Substitutions in a minibinder against a Chitiniphilus universal stress protein

The starting design is a 63-residue minibinder that lays its first strand alongside a strand of the target, a universal stress protein from Chitiniphilus.

Target sequence: MLKILVPVDGSENAKRALAHVIELTQSGLPLQVHLLNVQSPLQSKISLNAIASQATLDAYFHELGDEALAAGLALLNQARVPYQYSVEFGPPAKTIVDEAQKRGCHRIVMGTRGFGLISNLVVGSIAYQVVHLSTLPVTLVQ

Starting binder: MEDLKGYKIIEIYSGDKHIILWLRPNPEDSKKYDVFYRDAGSEEIKEEKNLTEEELIELIESF

This is the structural model for those sequences.
């Protein structure tokens, strides 16, 4: 059974990447999805708030993770596609590749056009960083 | 062409297009890229050599 990592960030481009994978299941391809959201590290800005930080940080991260994953989870549930999901913290491209390997994924499917929202640098695309780092096949959805 | 080793295979879906692309850093200049690509419905393979990263991004976005 094919296991596919699909990173999402709440953008429409990420939803199109997931929709592509769901369409493969409707054509009869047996697969399962690992839906991944990667949060940028916030500890450098939040480390000074140690007194109330644990419960507040947990709620904050749950809200961010829930928001970023919500549309994808709804699509997977509606399509009855087997899935797991996680929220991970770290540098986006490295975290994507590491999670794909950790979860035993066979390929990565991700969007390309949403990556400019994180950085305005022409050469700083998360998708291209994933292509460079990954030893797994990568599918880009535009 | 002797260096199919070292190429990464990338699939690109853009609207109704499905492109298969082989990507490798240029062996003589690691800041440049060599690619082969074709439409999945075509046997015609196109080649672009010595692309900067910016040119590679522009190529992929042009699909």

Binder Glu11 and Tyr13 pair through backbone hydrogen bonds with target Val138, Leu140 and Gln142. Glu11 also forms a salt bridge with target Arg107, while binder Ile10 and Ile12 rest on target Leu140. Nearby, a target helix presents Tyr128 to the binder's helix and His132 to binder Tyr33. All structures and outcomes here come from a structural model and remain unverified by experiment. Each step modifies the baseline, the best design up to that point.

E11V/Y13L is predicted to be very harmful, and the model cannot place the binder reliably. Valine cannot form the salt bridge with target Arg107, and leucine replaces the ring that lay against target His20 and Thr139. Either change could be responsible.

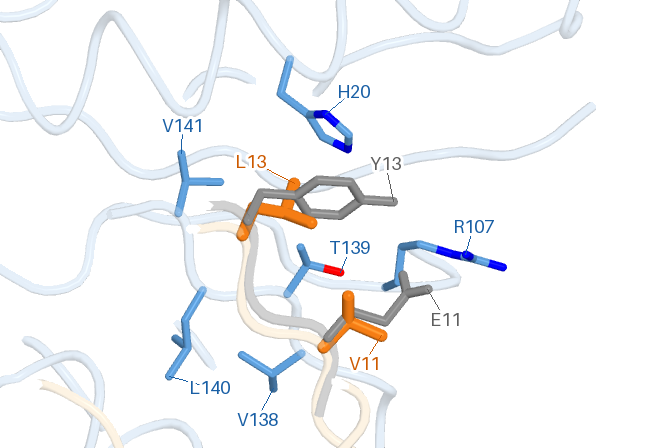
E11V/Y13L near target His20, Arg107 and Thr139, with old side chains gray, new ones orange and target residues blue. Throughout, dashed lines are the polar contacts of just the one model drawn; the text follows the consensus of the predictions, so the two can differ.

With K8R/I60L, predicted binding is weaker. Arg8, on the first strand, keeps the lysine's hydrogen bonds to the backbone of target Val131, His132 and Ser134. In the binder's helix, Leu60 loses the backbone hydrogen bond to target Gln142 and only grazes the surface, which may be the costlier change.

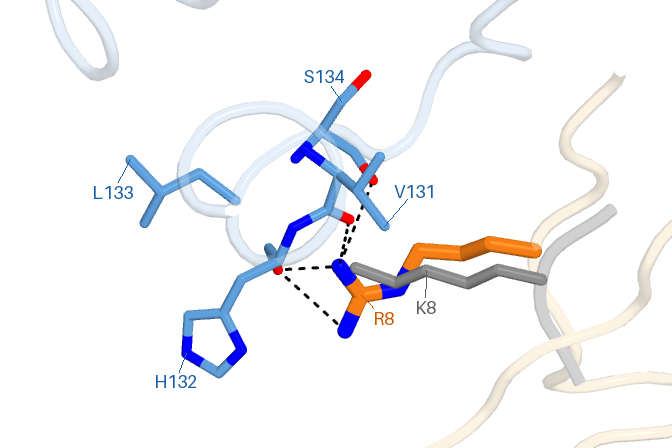
K8R beside target Val131, His132 and Ser134.

I10K/Y33S brings a large predicted loss, with no dependable binding arrangement. Lysine puts a charge where isoleucine met the nonpolar target residues Val131 and Leu140. Serine, on the third strand, is probably too short to reproduce the tyrosine's hydrogen bond to target His132.

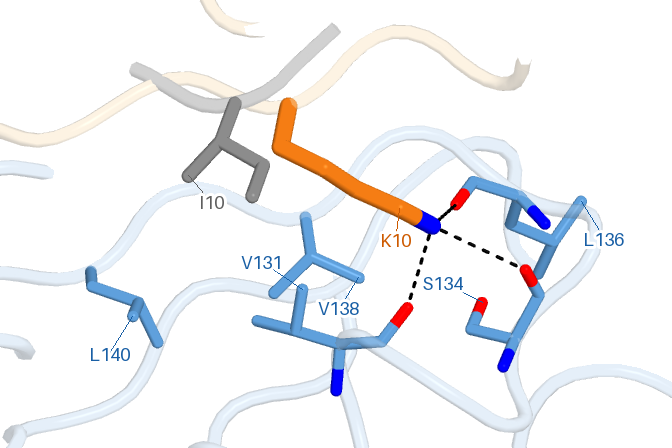
I10K with target Val131, Val138 and Leu140.

S14R/E53F/E61Q is predicted to strengthen binding and becomes the baseline. Glu53 had no lasting contact, whereas Phe53 packs from the binder's helix onto target Tyr128, a plausible aromatic pairing. Arg14 stays against target Gln142, though near the like charge of target Arg113, and Gln61 remains peripheral. Binder Ile9 gains a backbone hydrogen bond to target Val138, while Leu56 leaves Tyr128 and Ile12 and Ile60 lose contacts with Gln142. The new ring is an attractive explanation, but it is not tested alone.

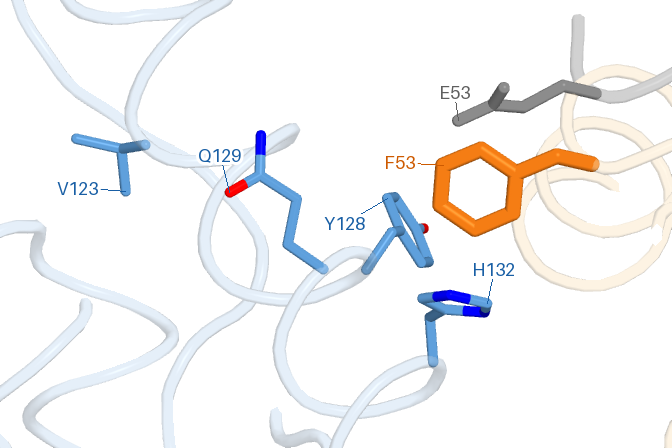
E53F with target Tyr128, Gln129 and His132.

Predicted affinity is lower for F53M/I57K. Met53 packs on target His132 instead of Tyr128, while Lys57, a helical turn away, still touches Tyr128. A flexible chain and a charged one may cover that ring less well than phenylalanine and isoleucine.

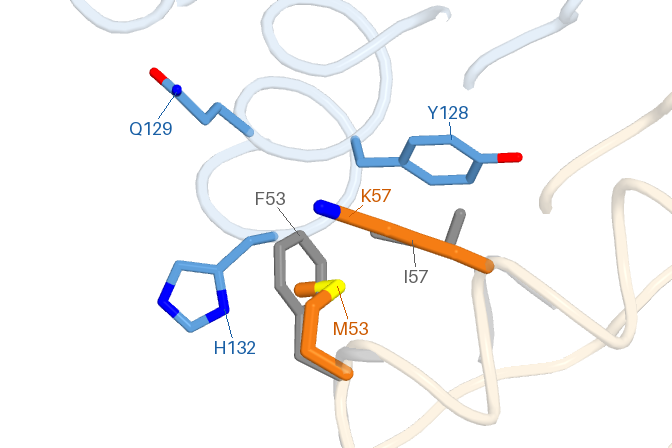
F53M/I57K near target Tyr128 and His132.

I10V/I12L/F53L is predicted to weaken binding. The shorter Val10 keeps target Val131 and Leu140 but gives up Val138, and Leu12 adds target Gln142 to its contact with Leu140. Leu53 scarcely reaches target Tyr128, suggesting that hydrophobicity alone cannot replace the ring.

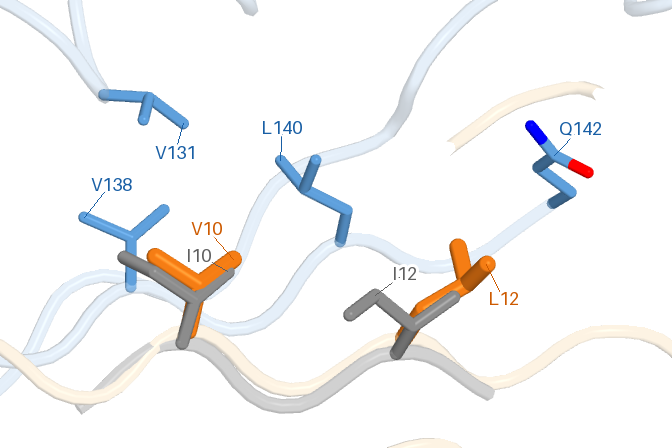
I10V/I12L against target Val131, Val138, Leu140 and Gln142.

For I9V/E11Y/I60Q, predicted binding is much weaker. Tyr11 preserves the strand pairing but loses the salt bridge to target Arg107, and Val9 loses its backbone bond to target Val138. Binder Ile10 and Ile12 slip off target Val138 and Leu140, respectively. Gln60 gains hydrogen bonds to target Tyr128 and Gln142, but these apparently cannot offset the losses along the strand.

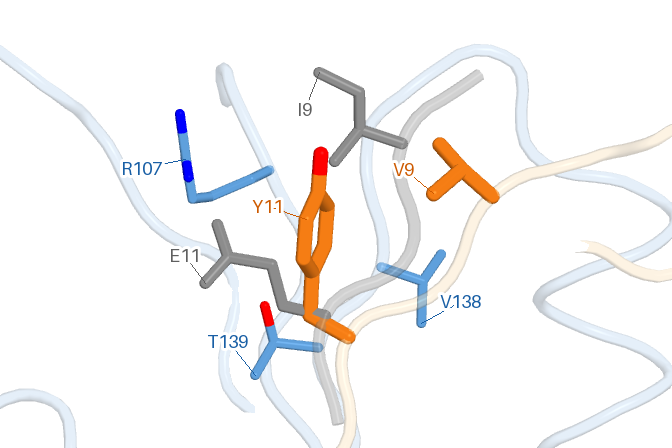
I9V/E11Y beside target Arg107, Val138 and Thr139.

E11K/R14L is predicted to be severely harmful, leaving the binder's position uncertain. Lysine would face target Arg107 with a like charge, and leucine replaces the arginine that lay on target Gln142. Repulsion at position 11 is a likely contributor.

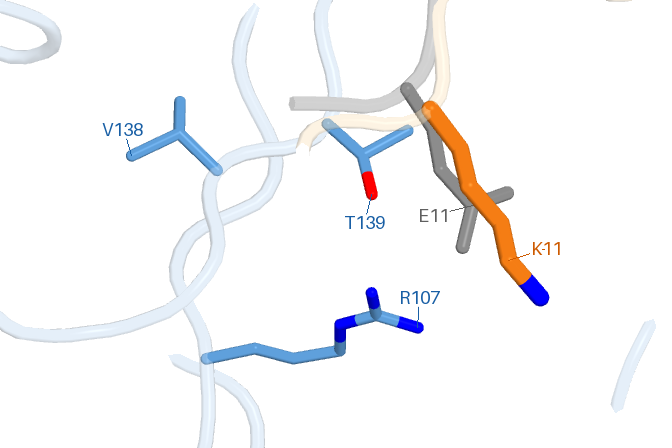
E11K, laid onto the earlier design's pose, near target Arg107, Val138 and Thr139.

D39E/I57V is predicted to be harmless but offers no gain, so the baseline stays. Position 39, on the third strand, has no persistent target contact with either acid. Val57 packs on target Tyr128 as isoleucine did, so a smaller branched side chain seems sufficient.

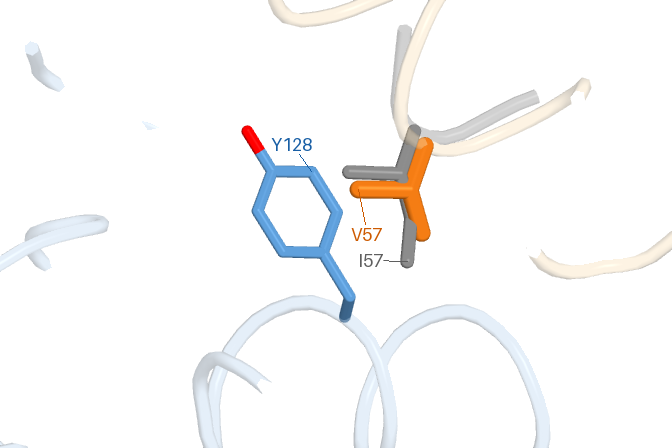
I57V against target Tyr128.

F53R/I57L gives a large predicted loss. Both new side chains still touch target Tyr128, but binder Ile60 comes away from it and binder Ile12 leaves target Leu140. The altered helix face may seat less well, disturbing the packing beyond the substituted positions.

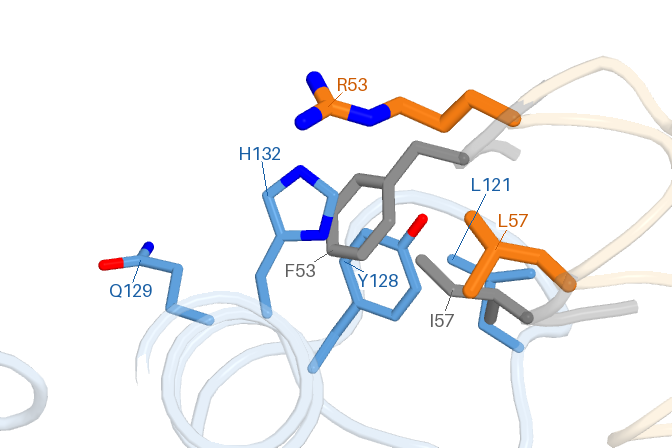
F53R/I57L with target Tyr128, Gln129 and His132.

K8N/P25R is predicted to be helpful, and both substitutions are carried forward. Lys8 bonded to the backbone of target Val131, His132 and Ser134, whereas the shorter Asn8 bonds to that of Ser134 and Leu136 in the adjoining loop. On the second strand, Pro25 made no stable contact, but Arg25 packs on His132 and hydrogen bonds to its side chain and backbone. The two may usefully share out the end of the target helix, where exposed carbonyls welcome donors.

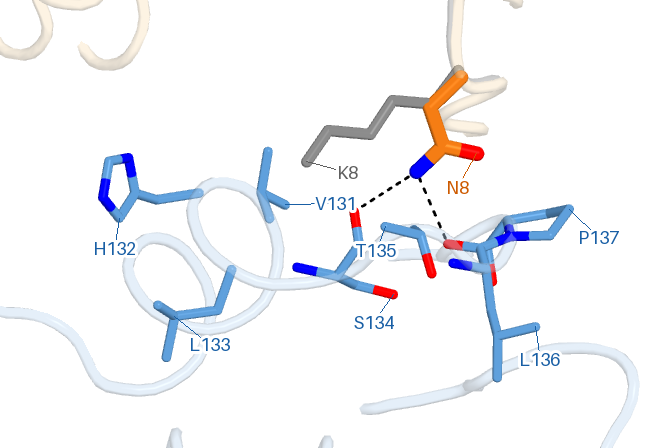
K8N beside target His132, Ser134 and Leu136.

Predicted affinity is essentially unchanged by M1S/I45L/K49R, which is not retained. These binder positions, two in loops and one on the fourth strand, have no steady contact with the target before or after.

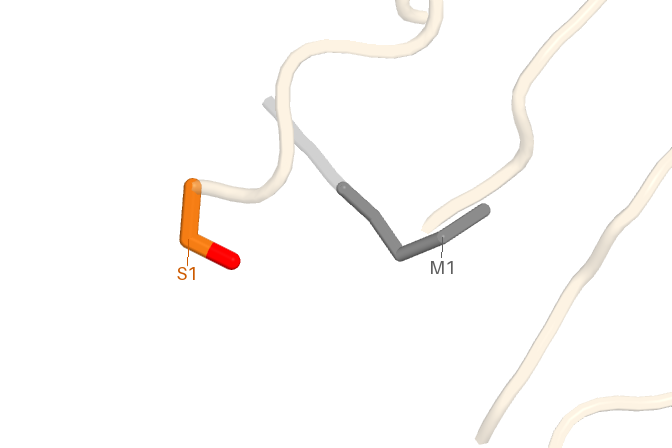
M1S, with the old binder laid onto the new pose and no target residue close enough to draw.

I10Y/R14E/R25K is predicted to weaken binding greatly, and no reliable complex emerges. Tyrosine may be too bulky for the site that Ile10 fills among target Val131, Val138 and Leu140. Glu14 reverses the charge beside target Gln142, and Lys25 removes the guanidinium group available to bond with target His132. Their separate costs are unknown.

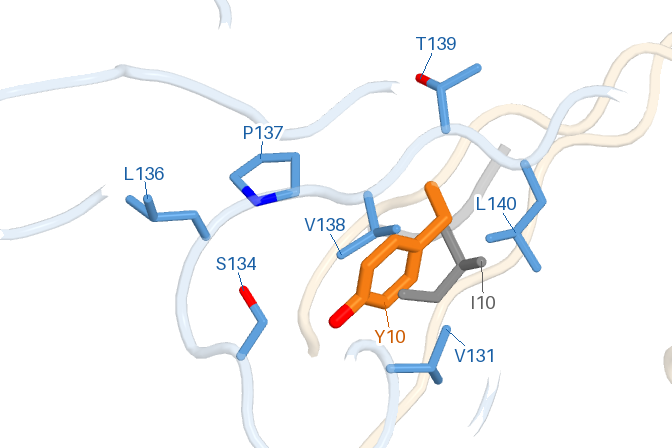
I10Y, laid onto the earlier design's pose, among target Val131, Val138 and Leu140.

With I12V/E54P/I60Y, predicted affinity is far lower. Val12 only brushes target Leu140, a contact already faint in this baseline. Tyr60 keeps target Tyr128 and reaches Val131, but binder Ile10 loses Leu140, perhaps through crowding. Position 54 stays out of contact, although proline could distort the binder's helix.

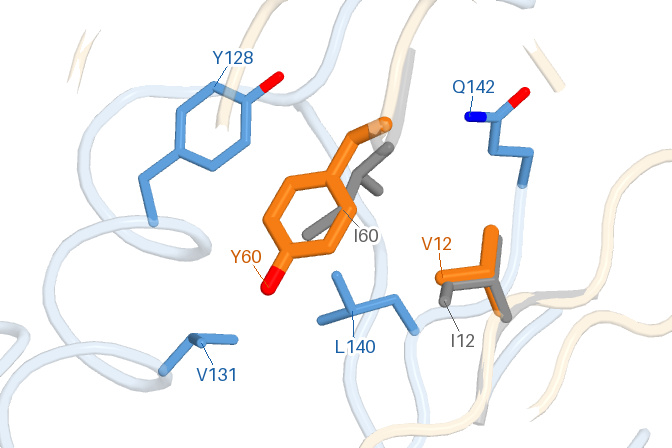
I12V/I60Y near target Tyr128, Val131 and Leu140.

F36H/E58K is predicted to be roughly neutral and is left behind. Neither position, on the third strand and the helix respectively, engages the target in either design, which may explain why such different chemistry is tolerated.

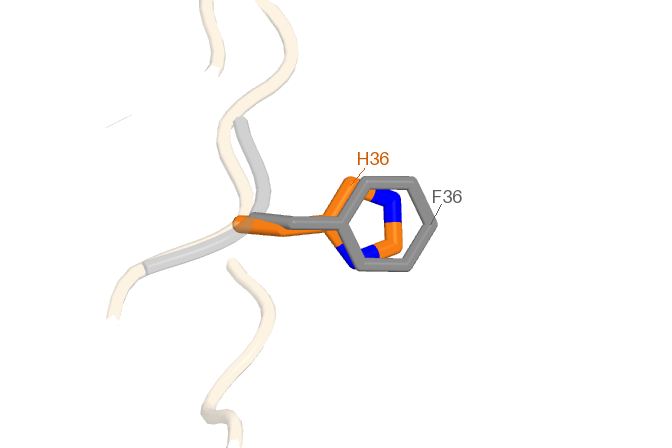
F36H, with no target residue close enough to draw.

E2P/I45L yields a predicted gain and becomes the baseline. Both positions lie in binder loops and have no sustained target contact before or after, so the contacts do not explain the result.

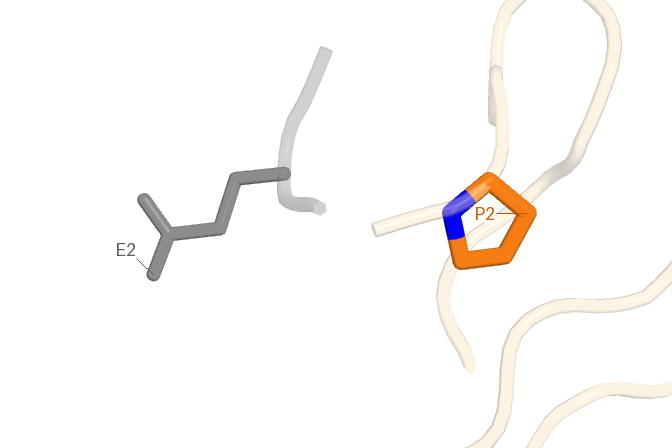
E2P, with the old binder laid onto the new pose and no target residue close enough to draw.

I10V/I57V is predicted to be harmless, without displacing the baseline. Val10 again loses target Val138 while holding Val131 and Leu140, and Val57 stays on target Tyr128. This tolerance suggests that the earlier loss with I10V/I12L/F53L came mainly from the other substitutions.

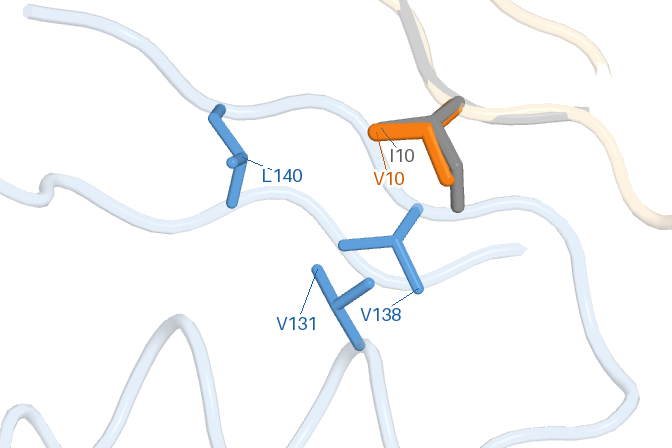
I10V among target Val131, Val138 and Leu140.

Predicted binding is much weaker with R25K/F53L. Lys25 keeps the positive charge but loses the hydrogen bonds to target His132. Leu53 makes no lasting contact, whereas Phe53 in this baseline spans target Tyr128 and His132. Both substitutions thus loosen the hold on the same target helix.

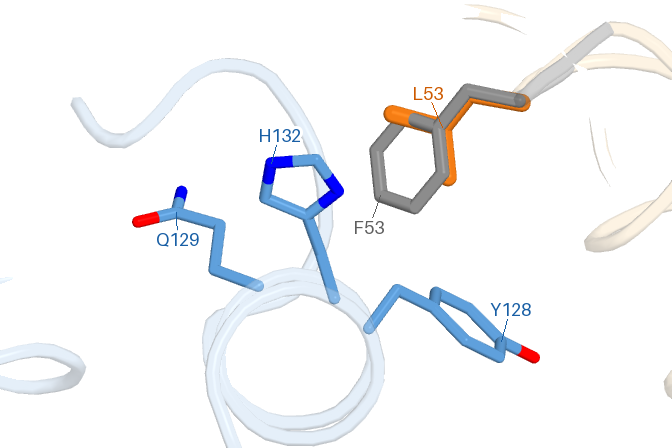
F53L near target Tyr128, Gln129 and His132.

R14Y/R25Q also produces a large predicted loss. Tyr14 keeps target Gln142 and, along with binder Ile12, picks up target Leu121. Gln25, however, hardly meets target His132, and binder Phe53 loses that residue too. The new packing seems a poor exchange for the contacts around the histidine.

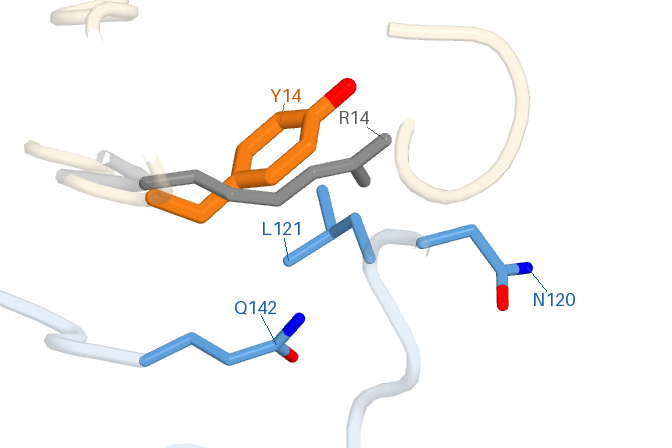
R14Y with target Asn120, Leu121 and Gln142.

The best design overall carries E2P/K8N/S14R/P25R/I45L/E53F/E61Q. Its modelled interface is confident, and its predicted binding is much stronger than that of the starting design.

Final binder: MPDLKGYNIIEIYRGDKHIILWLRRNPEDSKKYDVFYRDAGSEELKEEKNLTFEELIELIQSF

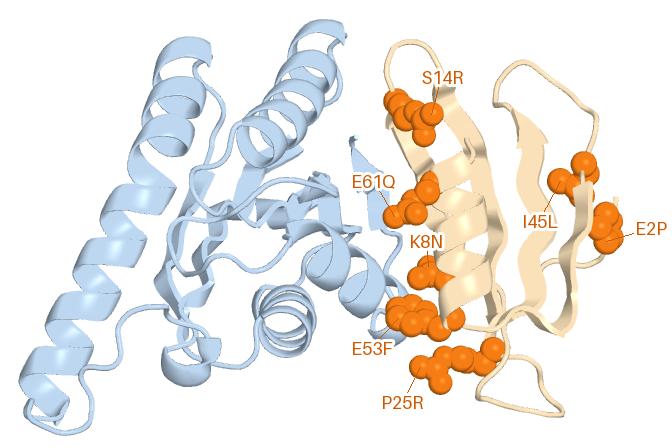
The final complex, with the target pale blue, the binder pale orange and side chains that differ from the start as orange spheres.

The predictions favor a binder whose residues 9, 11 and 13 pair with the target strand from Val138 to Gln142. On that binder strand, they favor an acid at 11 facing target Arg107, isoleucine or valine at 10 against target Val131 and Leu140, and Ile12 beside Leu140. Tyr13 over target His20 and Arg14 on target Gln142 complete the strand, though their individual contributions are unresolved.

Around the target helix, the favored arrangement has binder Phe53 across Tyr128 and His132, with isoleucine or valine at 57 and isoleucine at 60 also on Tyr128. Binder Arg25 and Tyr33 supply hydrogen bonds to His132, and Asn8 bonds to the backbone of the following loop.

The predictions argue against removing the acid at 11, putting a charge or a large ring at 10, replacing Phe53 with a nonaromatic residue, exchanging Arg25 for lysine or glutamine, or placing proline within the binder's helix. Each of these accompanied other substitutions, so the firmest warnings are those that recur, at positions 11, 25 and 53.